# A nanobody against a MerR-type helix-turn-helix protein

The starting design is a 124-residue nanobody modelled against an HTH MerR-type domain-containing protein from Pseudomonadota. All structures and effects on binding described here are computed predictions, presumably reasonable guesses but not measurements.

Target sequence: MMYIGELAKLTGASRKAIHHYEALGLIPQPPRKGRYRIYRATDVDLVAMIKCAQSLGFSLKEIAGVTSAAAQTGTLPAEMVLELIERKRQTLRQTIDRALAHDRQLVALQADLRRNAGLCSSAA

Starting nanobody, numbered sequentially rather than by an antibody scheme: DVQLVESGGGLVHPGGSLRLSCAASGRTSILNSMGWFRQAPGKDREFVAAIRLSSGSAYYADSVQGRFTISRDNDKNSVYLQMNSLKPEDTAVYYCAASFFFATGGFRGFYNYWGRGTQVTVSS

CDR3 makes most of the interface. Its Phe101 rests on target Ala48, Met49, Cys52 and Leu76, and its Phe102 on target Leu10 and Val44. Binder Thr104, Gly106 and Phe107 hydrogen-bond through their backbones to target Asp45, while binder Gly109 and Phe110 meet the target loop around Gly74. From CDR2, Arg52 and Tyr59 reach the patch around target Leu10.

Each candidate adds mutations to the reference, the best binder design so far.

## CDR1 and the aromatic side chains

In the Asn32→Asp, Asn112→Phe variant, predicted recognition of the target is greatly improved over the starting design. Binder Asn112 only grazes target Leu76, whereas the new ring settles against it. Binder position 32 gives up a faint contact with target Cys52. Covering a leucine with a nonpolar ring is a plausible source of the gain, though neither mutation is tested alone. This candidate becomes the reference.

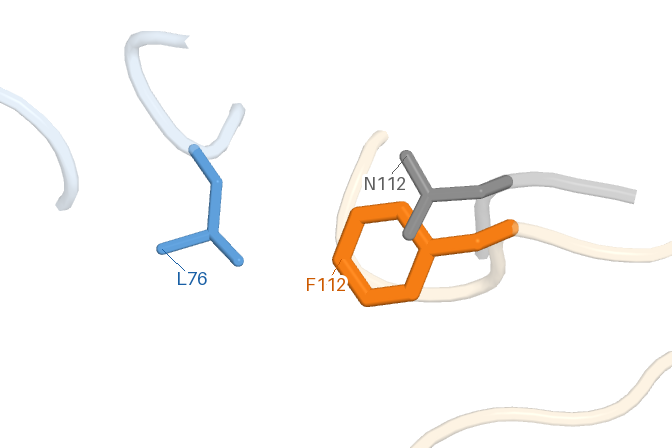
Asn112→Phe beside target Leu76, with the old side chain gray, the new one orange and target residues blue. Each close-up shows one of several predicted models, with close polar atoms joined by dashes; the text counts only contacts that most of the models share.

When Phe102→Tyr and Gly105→Phe are introduced into the reference, predicted binding declines sharply. Binder Phe102 lies on target Leu10 and Val44, and binder Gly105 skims target Asp45. The candidate cannot be placed reliably, so its contacts are unknown. A hydroxyl may suit that nonpolar patch poorly, or a ring may not fit where glycine sits.

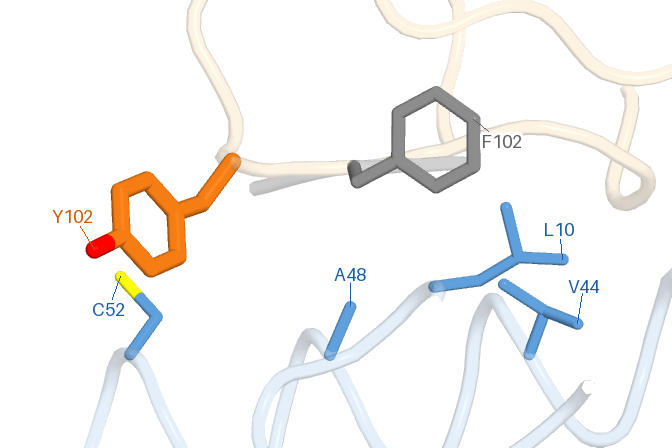
Phe102→Tyr with target Leu10, Val44, Ala48 and Cys52.

The binder bearing Gly105→Pro and Phe110→Tyr is predicted to underperform the reference by a wide margin. In the reference, Phe110 spans target Asp45, Met49, Ala70, Gly74 and Thr75. No dependable arrangement emerges for the candidate. Proline restricts the backbone and removes an amide hydrogen near target Asp45, while tyrosine adds a hydroxyl that needs a partner; either could be costly.

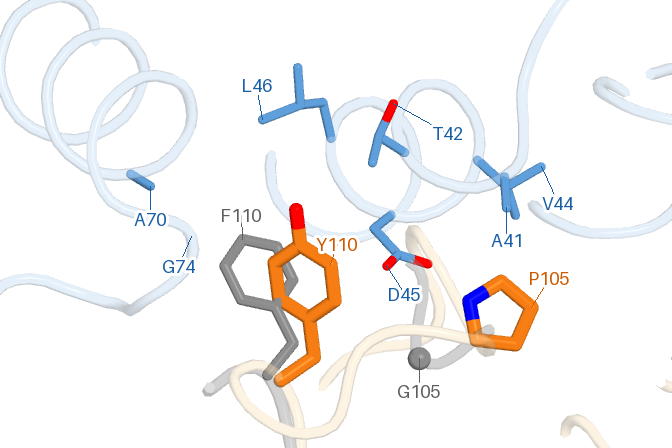
Gly105→Pro and Phe110→Tyr laid onto the reference pose, near target Asp45, Ala70 and Gly74.

In the Tyr59→Trp, Ala103→Glu variant, modelled recognition is far poorer than in the reference. Binder Tyr59 normally covers target Met2 and Leu10, and binder Ala103 brushes target Asp45. The new pose is uncertain. Glutamate might be repelled by the aspartate, or tryptophan might be too large for its patch.

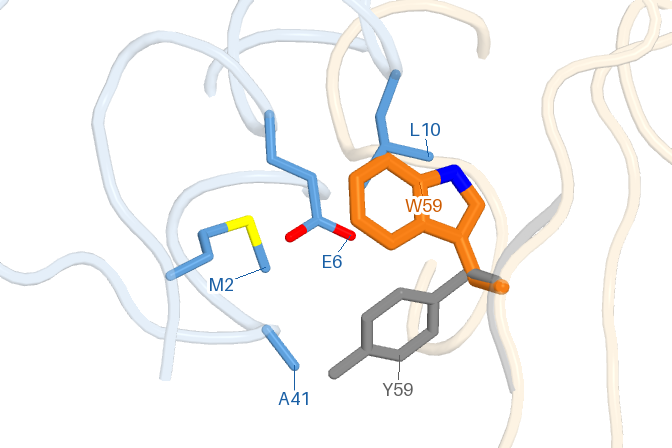
Tyr59→Trp laid onto the reference pose, with target Met2, Glu6, Leu10 and Ala41.

When Phe101→Met and Phe110→Val enter the reference, computed binding drops steeply. Binder Met101 keeps target Met49 and Cys52 but loses Ala48 and Leu76. Binder Val110 gives up the ring's contacts and merely grazes target Leu76. The backbone hydrogen bond from binder Gly109 to target Gly74 also disappears, and extra packing by binder Phe100 and Phe107 apparently does not compensate.

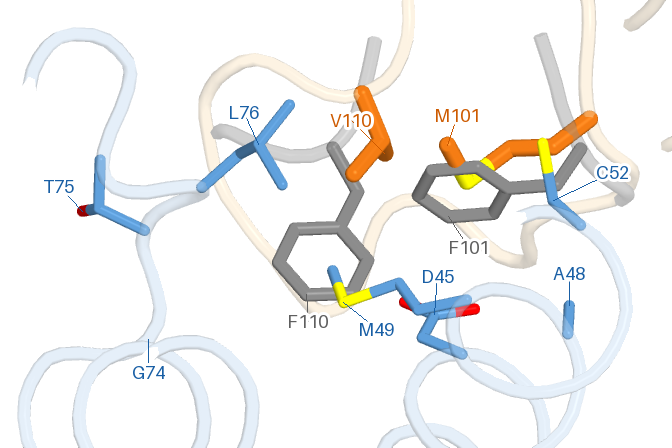
Phe101→Met and Phe110→Val with target Ala48, Met49, Cys52 and Leu76.

The binder bearing Tyr59→Thr and Phe110→Ile is expected to fall far short of the reference. One ring is removed from target Met2 and Leu10, and another from between target Met49 and the Gly74 loop. Without a trustworthy pose, the contacts cannot show which loss matters.

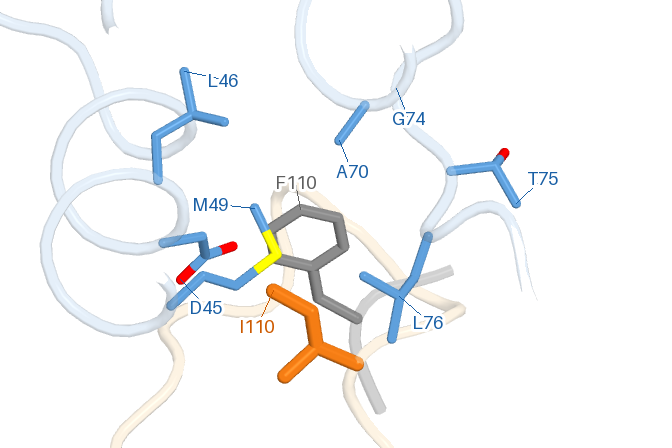
Phe110→Ile with target Asp45, Met49, Ala70 and the Gly74 loop.

In the Phe101→Lys, Phe102→Leu variant, predicted recognition is much poorer. The original rings cover a nonpolar strip from target Leu10 and Val44 to Met49 and Cys52, and the candidate finds no convincing position. Burying a charged lysine there is probably unfavorable, although the smaller leucine may contribute.

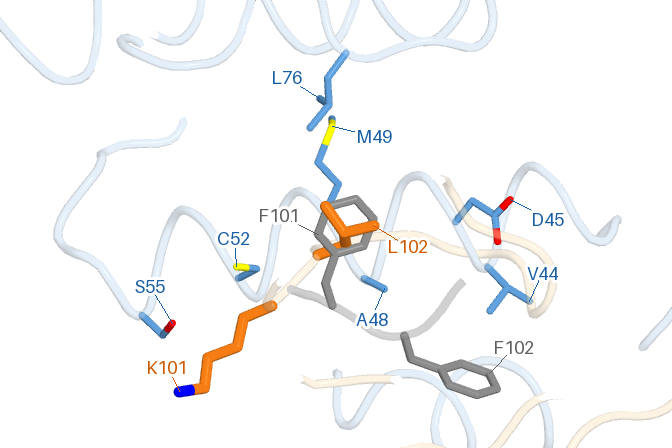
Phe101→Lys and Phe102→Leu laid onto the reference pose, with target Val44, Ala48, Met49 and Cys52.

## Between target Asp45 and the Gly74 loop

When Phe107→Leu and Phe110→Thr are introduced, predicted binding improves. Binder Leu107 retains target Thr42, Asp45, Leu46 and Gly74, trades target Ala71 for Ala70, and keeps its backbone hydrogen bond to Asp45. Binder Thr110 makes only light contact with target Asp45 and Leu76.

The backbone pairing shifts too. Binder Gly109 releases target Gly74, while binder Arg108 now bonds backbone to backbone with target Gly74 and Leu76 and leans on Thr75. Perhaps the smaller side chains let the loops fit together more closely. The ring at binder position 110 is evidently dispensable in this combination, and both mutations are carried forward.

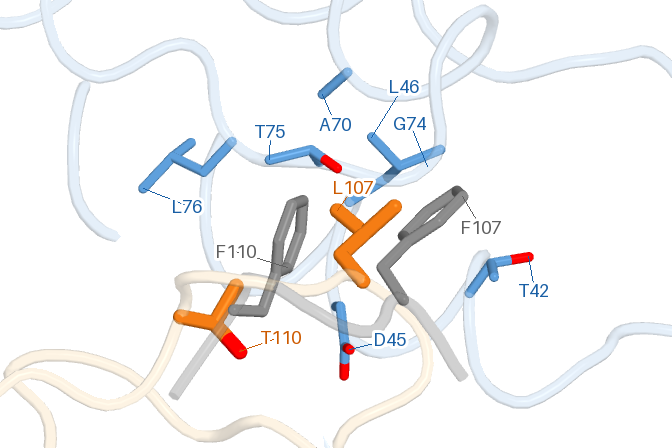
Phe107→Leu and Phe110→Thr with target Thr42, Asp45, Leu46, Ala70 and the Gly74 loop.

The binder bearing Gly106→Arg and Leu107→Phe is predicted to underperform the new reference. Binder Arg106 adds contact with target Ala41 and Thr42, and the restored ring reaches target Met49 and Ala71. However, binder position 107 loses its backbone hydrogen bond to target Asp45, and binder Gly105 gains one. The added bulk may displace the loop around the aspartate, offsetting the broader contact.

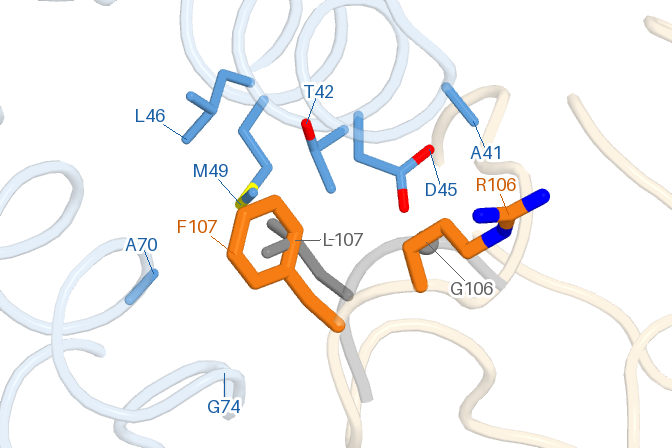
Gly106→Arg and Leu107→Phe with target Ala41, Thr42, Asp45 and Met49.

## Around target Cys52, Thr75 and Thr11

In the Phe100→Ile, Tyr111→Phe variant, computed recognition is about equal to that of the reference. Binder Ile100 sits more firmly on target Cys52 than the ring does, but binder Ser57 loses target Leu10. Neither side chain at binder position 111 engages the target steadily. The small changes may cancel, and the reference stays.

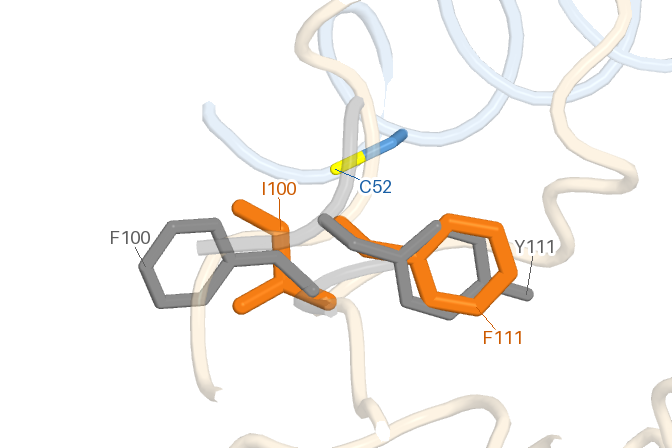
Phe100→Ile and Tyr111→Phe, shown with target Cys52.

When Ala103→Gly and Arg108→Asn are introduced, predicted binding holds steady. Binder position 103 still only brushes target Asp45. Binder Asn108 reproduces arginine's backbone bonds to target Gly74 and Leu76 and its contact with Thr75, suggesting that the main chain matters more here than the charge. Neither mutation is kept.

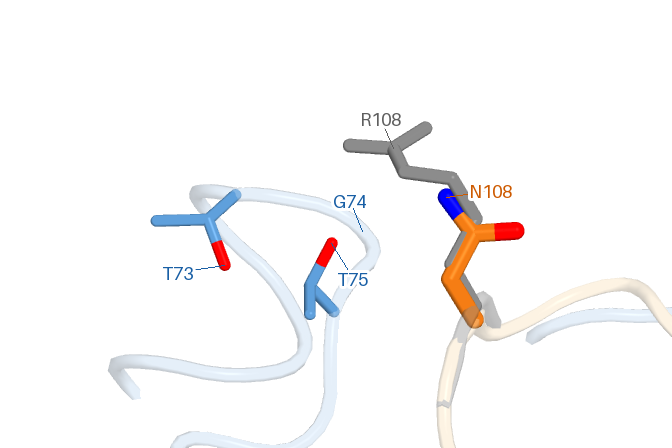
Arg108→Asn beside target Thr73, Gly74 and Thr75.

The binder bearing Arg52→Lys and Tyr111→Phe is predicted to perform like the reference, which is retained. By now binder Arg52 only skims target Lys9 through Gly12, and lysine keeps the charge and a light touch on target Leu10 and Thr11. Binder position 111 again has no lasting contact, and binder Ser57 leaves target Leu10 at little apparent cost.

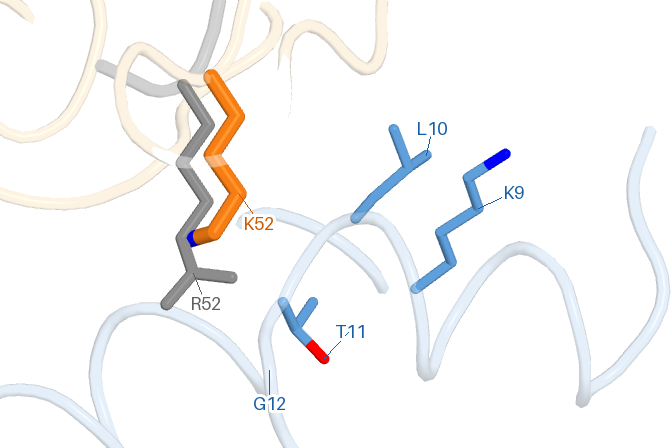
Arg52→Lys near target Lys9, Leu10, Thr11 and Gly12.

## The target's Asp45 helix and Leu10 patch

In the Phe101→Leu, Gly105→Lys variant, modelled recognition is far poorer. Binder Phe101 covers target Ala48, Met49 and Cys52 in the reference, but the candidate has no reliable pose. Leucine may cover that surface less well. Lysine might seem a natural partner for target Asp45, yet every replacement of binder Gly105 accompanies a large decline, always alongside another mutation, so the loop may need glycine's flexibility.

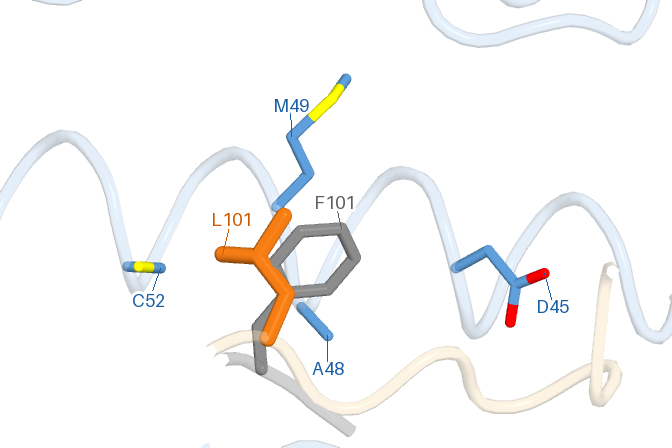
Phe101→Leu laid onto the reference pose, with target Asp45, Ala48, Met49 and Cys52.

When Ser57→Phe and Gly106→Val are introduced, predicted binding declines. Binder position 57 moves from target Leu10 to Lys9. Binder Val106 gains target Ala41 and Thr42 and still bonds to Asp45, as binder Gly105 now does too. Meanwhile binder Thr104 loses its hydrogen bond to target Ala41, and binder Leu107 exchanges target Thr42 and Leu46 for Thr75. As with arginine, a side chain at position 106 seems to unsettle its neighbors.

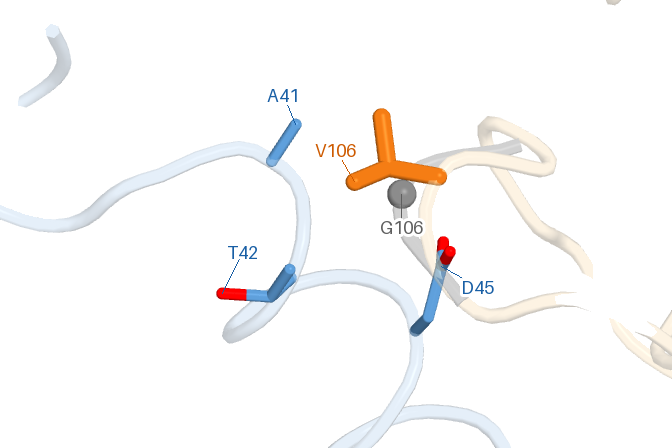
Gly106→Val with target Ala41, Thr42 and Asp45.

The binder bearing Phe102→Tyr and Thr104→Gly is expected to do far worse than the reference. Binder Tyr102 keeps the ring's contacts with target Leu10 and Val44. Binder Thr104 nestles against target Ala41 and Val44 and hydrogen-bonds through its hydroxyl to Asp45 and the Ala41 backbone; glycine retains only the main-chain bond to Asp45. That loss is the visible explanation, although tyrosine also appears in an earlier large decline and may share the blame.

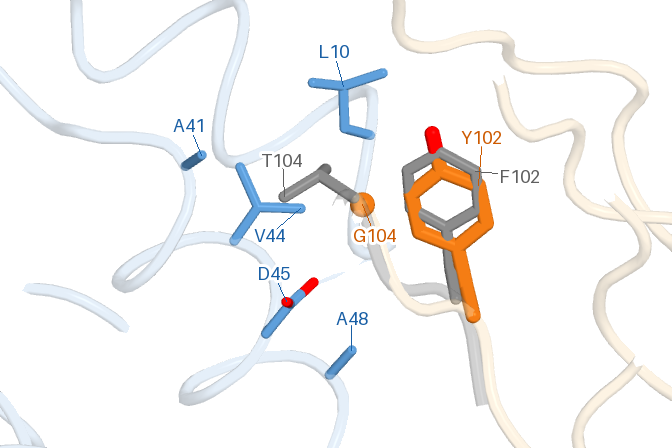
Phe102→Tyr and Thr104→Gly with target Leu10, Ala41, Val44 and Asp45.

In the Arg52→Glu, Gly109→Thr variant, predicted recognition is much weaker. Binder Arg52 has only glancing contacts around target Leu10, as does binder Gly109 with target Leu76. These do not explain so large an effect, and the candidate's placement is unresolved. Charge reversal or lost loop flexibility could be responsible.

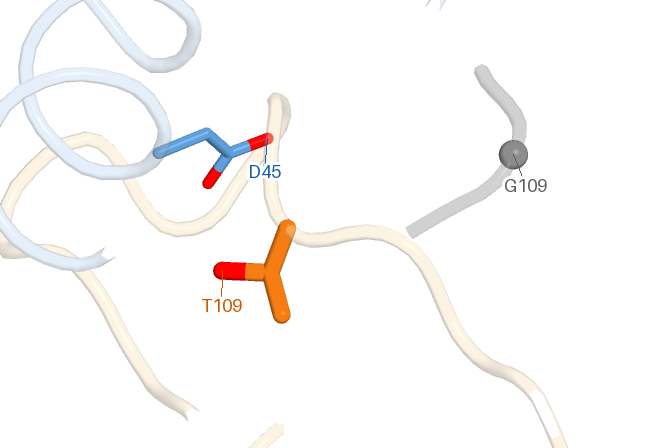
Gly109→Thr laid onto the reference pose, with target Asp45.

When Phe100→Ile and Leu107→Arg are introduced, computed binding falls sharply. Binder Ile100 again rests on target Cys52, and its earlier tolerance points to arginine as the likelier cause. Binder Arg107 keeps most of leucine's contacts, loses target Gly74, and adds hydrogen bonds to the backbones of target Thr42, Ala70 and Ala71. These probably fail to repay the cost of taking a charge out of water and placing it beside target Leu46.

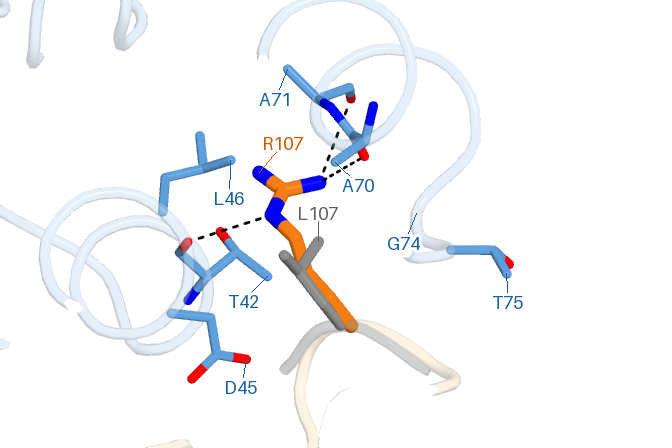
Leu107→Arg with target Thr42, Asp45, Leu46, Ala70 and Ala71.

## The interface as a whole

The best design overall carries Asn32→Asp, Phe107→Leu, Phe110→Thr and Asn112→Phe. It is predicted to bind far better than the starting design, and its interface is modelled with confidence.

Final sequence: DVQLVESGGGLVHPGGSLRLSCAASGRTSILDSMGWFRQAPGKDREFVAAIRLSSGSAYYADSVQGRFTISRDNDKNSVYLQMNSLKPEDTAVYYCAASFFFATGGLRGTYFYWGRGTQVTVSS

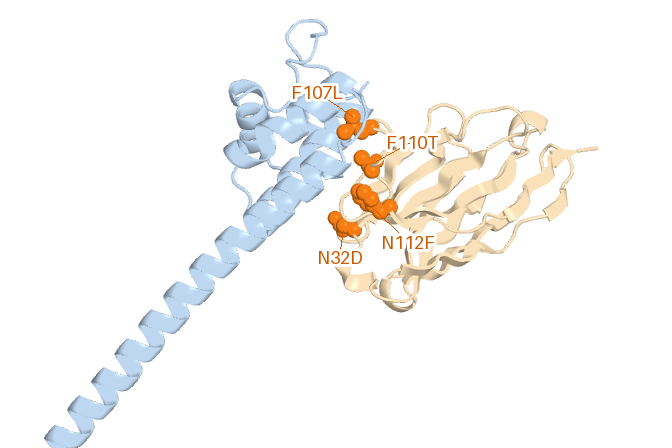
The final complex, with the target pale blue, the binder pale orange and side chains that differ from the start as orange spheres.

Because mutations come in pairs, preferences at single positions remain inferences. The predictions favor a binder that surrounds target Asp45 with hydrogen bonds, from the hydroxyl of its Thr104 and the backbones of its Thr104, Gly106 and Leu107. Around that polar center they favor nonpolar cover: binder Phe101 on target Ala48, Met49 and Cys52, binder Phe102 and Tyr59 around target Leu10, and binder Phe112 on target Leu76. Leucine at binder position 107 together with threonine at 110 accompanies backbone pairing between position 108 and the target's Gly74 loop.

Binder positions 100, 108 and 111 tolerate the substitutions tried. The predictions argue against replacing the rings at binder positions 59, 101 and 102, removing the threonine at 104, or adding side chains to the glycines at 105, 106 and possibly 109. They also disfavor positive charge at 101 or 107 and, more tentatively, negative charge at 52 or 103.